The target is a DUF3606 domain-containing protein from Pseudomonadota.

Target sequence: MTVANNDGLLRGPADPKRIDIHSPAEMRHWVREFSRPAAKLNEAITAVGPLVADVRDYLRKHSLYGRPR

Starting binder sequence: SRWKERVKIVKEMMKAAEVLVKGKKKEFEKRKNKIKKAIKNEDKEKLADEVSEYWLFAAELGEEKLSKGASKEVKKAYKELSNLLTEFLKTMLQ

Backbone model:
């Protein structure tokens, strides 16, 4: 798990606080982490920038699914 | 129109991706057909879904090729693919 942390993945994000929208490996990681489609991550990053905390807040406010708190 | 601009960018993206997706023709055609259907139906949400997945498919293959010592053609296509995602997303939030 790498939401604002890096739990020891060798190929985890280079910066765990930012999402590189142009890195397919990072995008696949964050798609799995947030359990949201890539299109929603693309929407979030475009709307609020690449910071993981801001993207998480965006996805929570625009959620089509419930998530554990 | 915004829709016509969006479709133009998507078509350019699929053309740029052709170099990168060589060797995966069956998967490439499957994804391209889903995009064409979304275009025909003027389905903005489905188009965003399919284009986002298509872009990841092509970009993953591009990064694999780049790691193996890619040609100038592959490097150019990868750069174009990245730029076209940015352009596409601008049309989706406007």
């Amino acid at each position: 798990m790498t939401v604002a942390n890096n739990d020891g993945l060798l190929r985890g994000p280079a910066d765990p606080k930012r999402i590189d929208i142009h890195s397919p490996a990072e995008m696949r990681h964050w798609v799995r982490e947030f359990s949201r489609p890539a299109a929603k991550l693309n929407e979030a990053i475009t709307a609020v920038g690449p910071l993981v905390a801001d993207v998480r807040d965006y996805l929570r406010k625009h959620s089509l699914y419930g998530r554990p708190r | 129109s915004r829709w016509k601009e969006r479709v133009k960018i998507v078509k350019e993206m699929m053309k740029a991706a052709e170099v990168l997706v060589k060797g995966k023709k069956k998967e490439f055609e499957k994804r391209k057909n889903k995009i064409k259907k979304a275009i025909k139906n003027e389905d903005k949400e489905k188009l965003a879904d399919e284009v986002s997945e298509y872009w990841l498919f092509a970009a993953e293959l591009g990064e694999e090729k780049l790691s193996k010592g890619a040609s100038k053609e592959v490097k150019k296509a990868y750069k174009e693919l990245s730029n076209l995602l940015t352009e596409f997303l601008k049309t989706m939030l406007q």

All structures and outcomes here are computed predictions, and none has been measured in the laboratory.

## Variant 1

The starting binder receives A59->P, E60->A, Y78->F and L85->W. A59 and E60 rest against target P24, and E60 forms a salt bridge with target R28. Y78 grazes target H22 and P24, and L85 grazes target I21, H22 and N42. The variant is predicted to bind far less avidly than the starting design. No reliable pose emerges; proline may distort helix 3, while alanine cannot keep the salt bridge.

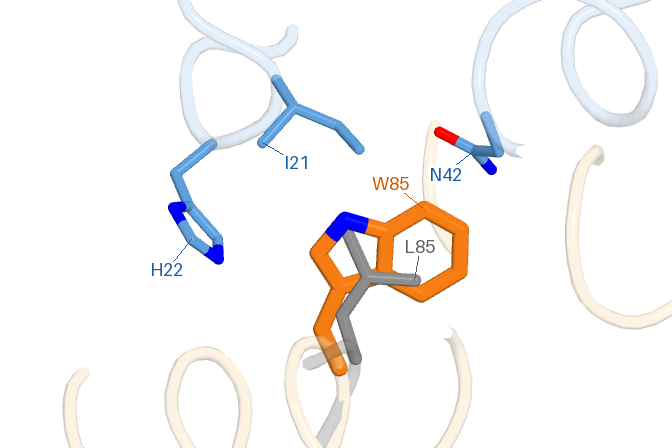
L85->W, overlaid on the earlier pose near target I21, H22 and N42, with the old side chain gray, the new one orange and target residues blue. Dashes in these pictures mark polar contacts in a single prediction; a bond that most other predictions lack is treated as absent in the text.

## Variant 2

The mutations are A48->Y, S52->P, E53->Q and E63->W. A48 brushes target A39, while S52 sits against target A38 and A39 and hydrogen-bonds to N42. E53 pairs with target R28, and E63 meets target P24. Predicted binding moves sharply downward, and the binder cannot be placed with confidence. Proline is a plausible cause, since it removes the serine hydroxyl and interrupts the helix.

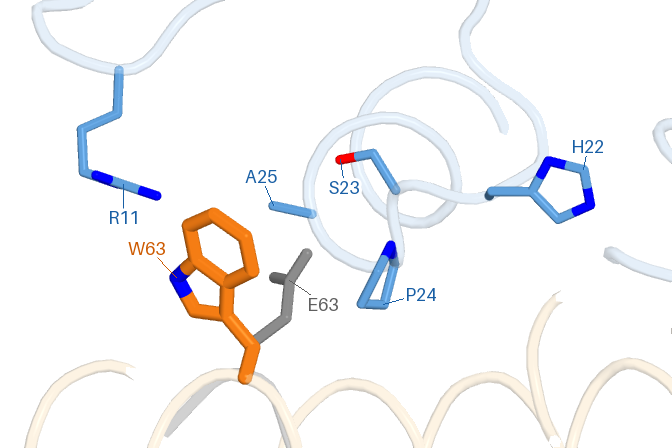
E63->W, overlaid on the earlier pose near target H22, S23, P24 and A25.

## Variant 3

This variant combines K36->L, away from the interface, with W55->H and L89->N. W55 lies against target H22, and L89 against target N42. The set is likely an improvement and becomes the current lead.

N89 reaches both N42 and T46 of the target, whereas H55 only skims target I21. Binder S82 and T86 lose their hydrogen bonds to target H22. An amide may suit the polar N42 and T46 surface better than leucine, although no mutation can be credited individually.

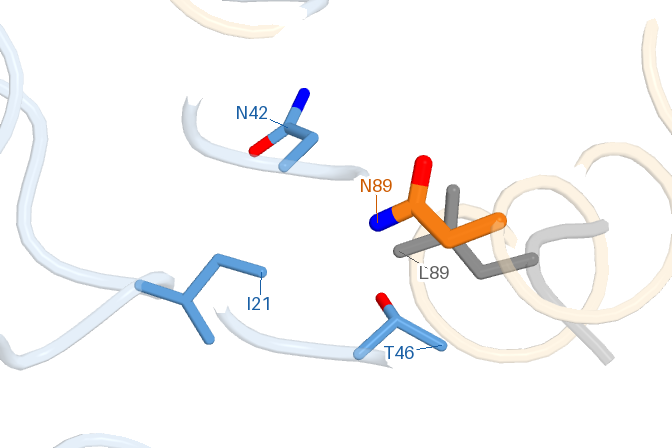
L89->N beside target I21, N42 and T46.

## Variant 4

V10->A, M14->L, K46->A and T91->L all alter binder residues without lasting target contact. The variant is predicted to bind more avidly than the current lead and replaces it, retaining the earlier mutations.

The new residues also stay clear of the target, but binder H55 now settles against target H22. Alanine and leucine favor helices, so the benefit may come indirectly through the fold.

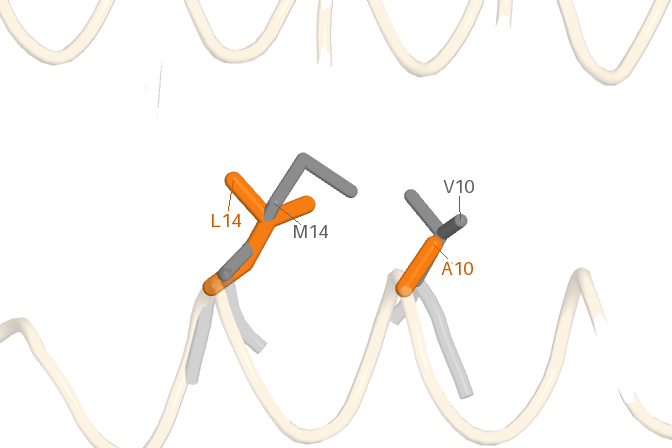
V10->A and M14->L, with no target residue close enough to be drawn.

## Variant 5

The mutations are L56->I, A59->N, E60->D and N89->S. L56 covers target P24, M27 and R28, A59 and E60 adjoin target P24, E60 pairs with target R28, and N89 meets target N42 and T46. The predicted direction for binding is steeply downward, with no dependable pose. Aspartate keeps the charge but may be too short, and all the replacements favor helices less or offer less reach.

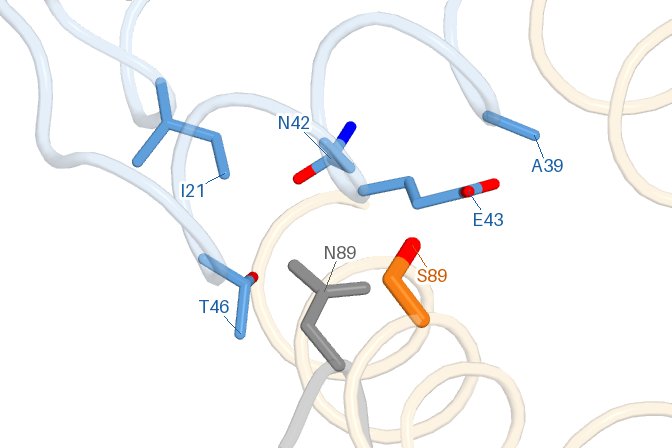
N89->S near target I21, N42 and T46.

## Variant 6

Here E45->Y, E60->L, E63->K and S82->T are combined. E45 grazes target R69, E60 holds the salt bridge to target R28, E63 touches target P24, and S82 touches target H22. This is likely a major setback.

L60 still lies against target P24 and R28 but cannot pair with the charge. K63 and T82 keep their predecessors' partners, while H55 leaves target H22. Binder Y45 and D49 engage target R67, apparently without compensating for these losses.

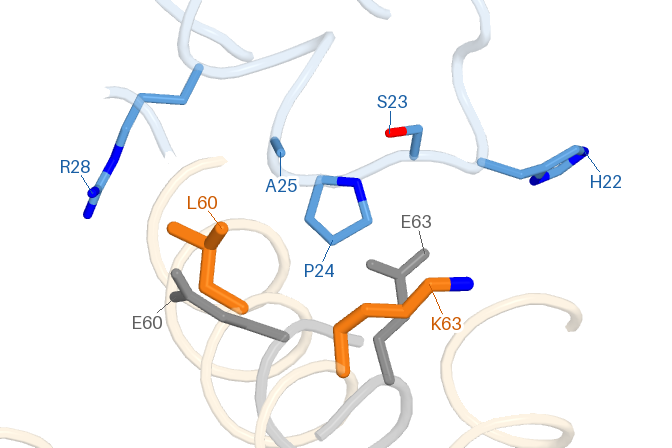
E60->L and E63->K near target H22, P24 and R28.

## Variant 7

This variant carries H55->D, E60->R, E63->M and N89->H. The original residues contact target H22, P24 and R28, P24, and N42 and T46, respectively. It is expected to bind far less avidly than the current lead.

The binder adopts a different pose: D55 hydrogen-bonds to the backbone of target A38 and A39, M63 meets target I21 and H22, and H89 moves to target S35, R36 and P37. R60 has no stable partner, consistent with repulsion from target R28.

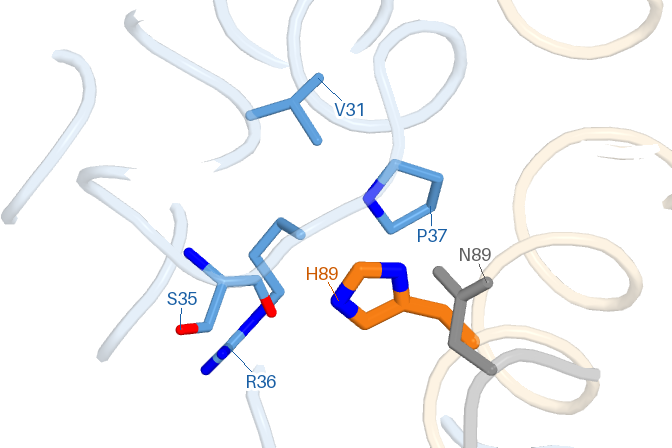
N89->H, with the old binder overlaid on the new pose near target S35, R36 and P37.

## Variant 8

E45->F, S52->Y, E60->M and N89->Y replace a faint contact with target R69 and the residues facing target A38 and A39, R28, and N42. Binding is predicted to fall steeply, and no credible complex forms. Tyrosine probably cannot fit where serine approaches the target's alanines, and methionine forfeits the salt bridge.

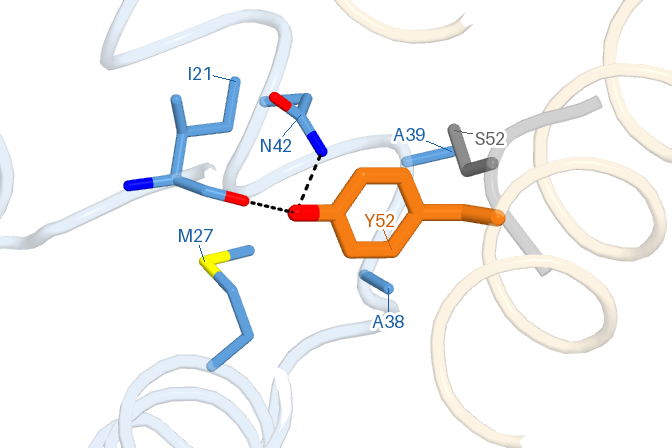
S52->Y near target A38, A39 and N42.

## Variant 9

The mutations are S52->N, E53->Q, A59->I and E60->V. S52 hydrogen-bonds to target N42, E53 now only skims target R28 and A38, A59 and E60 flank target P24, and E60 pairs with target R28. Together they are likely a severe setback, leaving the pose unresolved. Enlarging both small residues may crowd the interface, while the acidic groups near target R28 disappear.

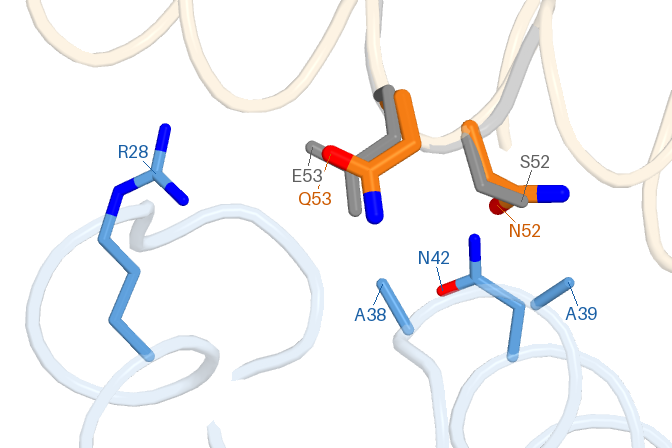
S52->N and E53->Q, overlaid on the earlier pose near target R28, A38, A39 and N42.

## Variant 10

S52->M and E53->L alter residues near target A38, L85->Y alters a light contact with target I21, H22 and N42, and L93->H replaces the leucine on target T46 and A47. The variant is predicted to bind much less avidly than the current lead. It has no trustworthy pose even with E60 intact, which suggests that the salt bridge cannot offset crowding at position 52 or a more polar residue at 93.

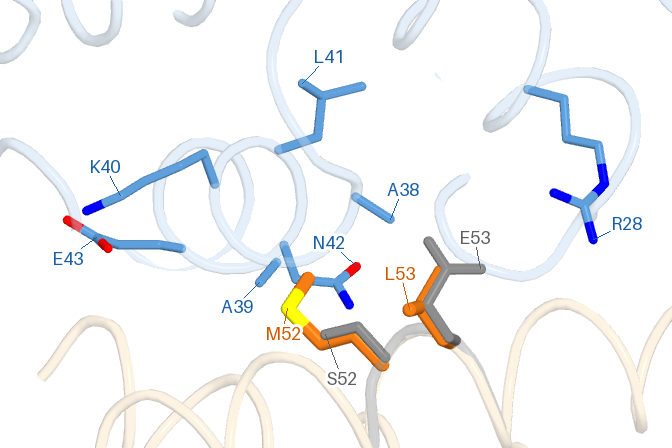
S52->M and E53->L, overlaid on the earlier pose near target R28, A38, A39 and N42.

## Variant 11

A17->G and G23->S lie away from the target, and D49->N changes a residue that brushes target A39. Predicted binding moves in neither direction, and the current lead is retained. N49 makes the same faint contact and the others still make none, so the charge at position 49 appears dispensable.

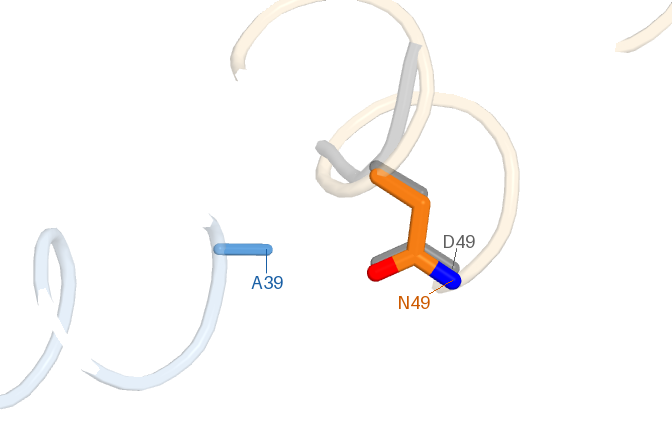
D49->N beside target A39.

## Variant 12

This variant combines E45->A, S82->T, N89->D and L93->V. E45 grazes target R69, S82 adjoins target H22, N89 meets target N42 and T46, and L93 covers target T46 and A47. The combination is likely a large setback, and no convincing pose is found. Aspartate could be repelled by nearby target E43, and valine shortens the reach of helix 4.

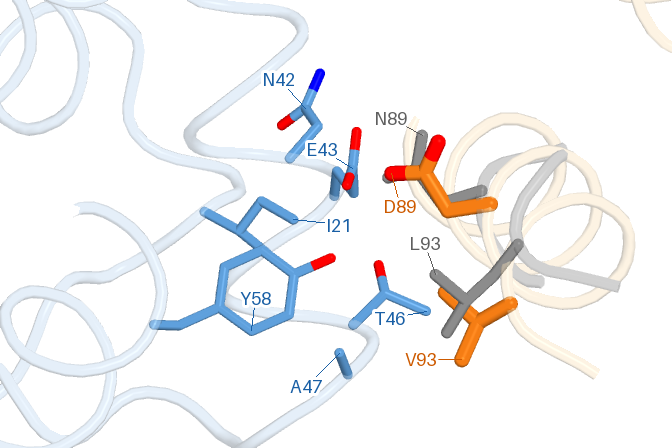
N89->D and L93->V, overlaid on the earlier pose near target N42, E43, T46 and A47.

## Variant 13

E45->F, E60->K and L93->V change the residues facing target R69, R28, and T46 and A47, respectively. The variant is expected to bind far less avidly than the current lead.

The pose shifts. K60 lies along target R28, whose salt bridge passes to binder E63, suggesting that the arginine draws the helix out of register to find an acid. H55 and L56 lose target H22 and M27, V93 retains only target T46, and F45 has no steady partner.

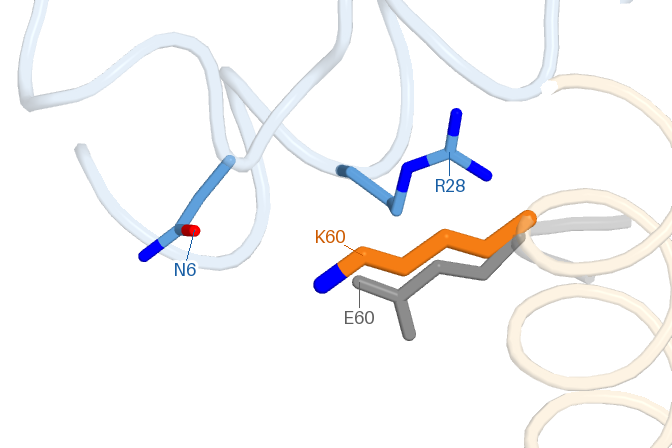
E60->K, with the old binder overlaid on the new pose near target N6 and R28.

## Variant 14

H55->W and N89->L restore the starting residues opposite target H22 and N42. They accompany S67->E, outside the interface, and Y78->F, at a tyrosine that in the current lead hydrogen-bonds to the backbone of target H22. Predicted binding drops sharply, and the placement becomes uncertain. Since the starting design accommodates W55 and L89, the missing tyrosine hydroxyl is a reasonable suspect, though not an isolated one.

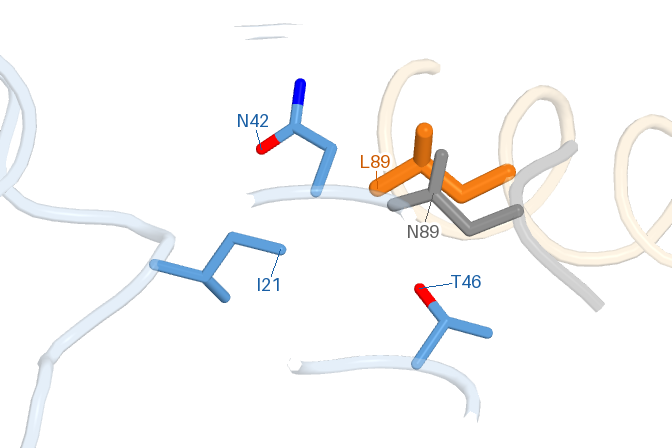
N89->L near target I21, N42 and T46.

## Variant 15

The mutations are K4->E, remote from the target, L56->F, at the contact with target P24, M27 and R28, and E60->N, at the salt bridge. The set is likely a setback, though a milder one than the other losses.

F56 exchanges target P24 for V31 and A38, and N60 hydrogen-bonds to target R28, perhaps partly replacing the ion pair. Binder S52, H55 and A59 lose target A38, H22 and P24, respectively, and binder D49 approaches the like-charged target E43. The larger ring may be displacing helix 3.

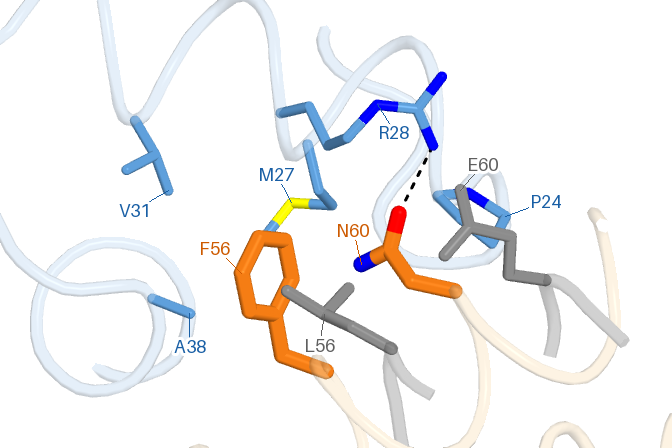
L56->F and E60->N near target P24, M27, R28, V31 and A38.

## Variant 16

A48->G, S52->T and E60->D affect residues that brush target A39, hydrogen-bond to target N42 and pair with target R28, respectively. The variant is predicted to bind far less avidly than the current lead and yields no reliable pose. Hydroxyl and charge are both preserved, so side-chain shape and length may matter as much as chemistry, although glycine could also loosen the helix.

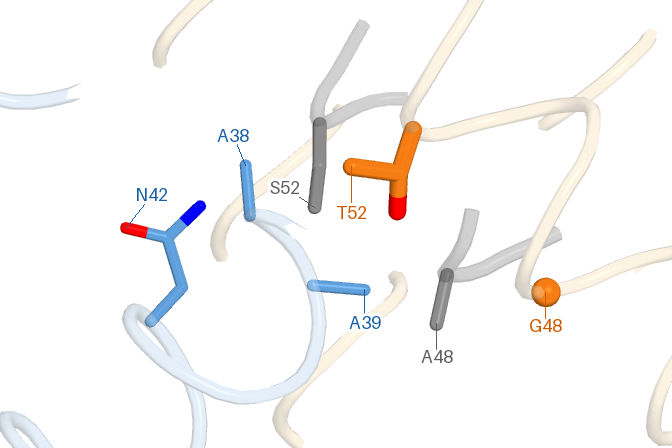
S52->T and A48->G near target A38, A39 and N42.

## Variant 17

This variant carries E45->M, L56->F, T86->N and N89->L. E45 and T86 lightly touch target R69 and H22, L56 spans target P24, M27 and R28, and N89 meets target N42 and T46. Binding is predicted to decline steeply, with no settled pose. Phenylalanine may again misplace helix 3, this time without N89 to support helix 4.

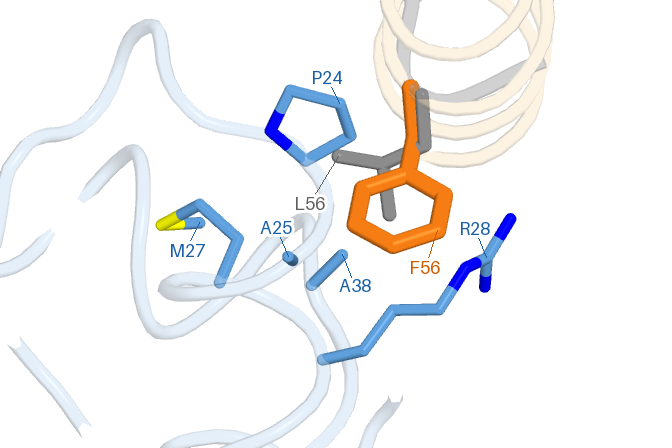
L56->F, overlaid on the earlier pose near target P24, M27, R28 and A38.

## The resulting design

The best design is variant 4, which carries V10->A, M14->L, K36->L, K46->A, W55->H, L89->N and T91->L. It has a confidently modelled interface and is predicted to bind far better than the starting design.

Final binder sequence: SRWKERVKIAKEMLKAAEVLVKGKKKEFEKRKNKILKAIKNEDKEALADEVSEYHLFAAELGEEKLSKGASKEVKKAYKELSNLLTEFNKLMLQ

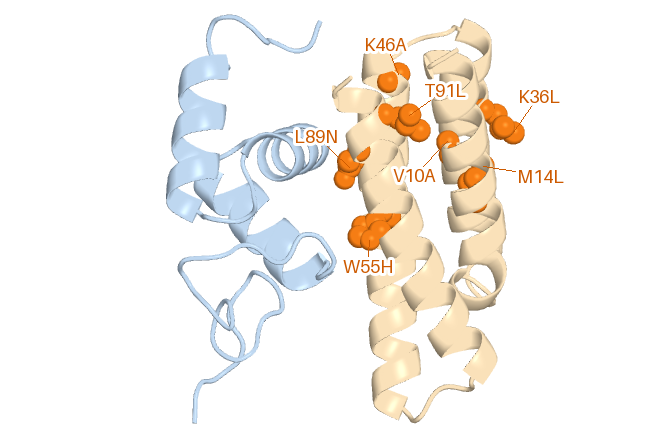
The final complex, with the target pale blue, the binder pale orange and side chains that differ from the start as orange spheres.

## What the target wants

Because mutations always come in groups, preferences at single positions remain inferences. On binder helix 3, the predictions favor a small serine at 52 against target A38, A39 and N42, leucine at 56 across target P24, M27 and R28, and a full-length glutamate at 60 to pair with target R28. A59 and E63 complete the surround of target P24, and H55 rests against target H22.

On helix 4, they favor tyrosine at 78 and serine at 82 beside target H22, a neutral amide at 89 against target N42 and T46, and leucine at 93 over target T46 and A47. Helix-favoring residues away from the interface may also help.

The predictions disfavor proline in helix 3, added bulk at 52, 56 or 59, loss of the hydroxyl at 78, and a shorter or more polar residue at 93. Most consistently, they disfavor replacing S52 or shortening, neutralizing or reversing the acid at 60.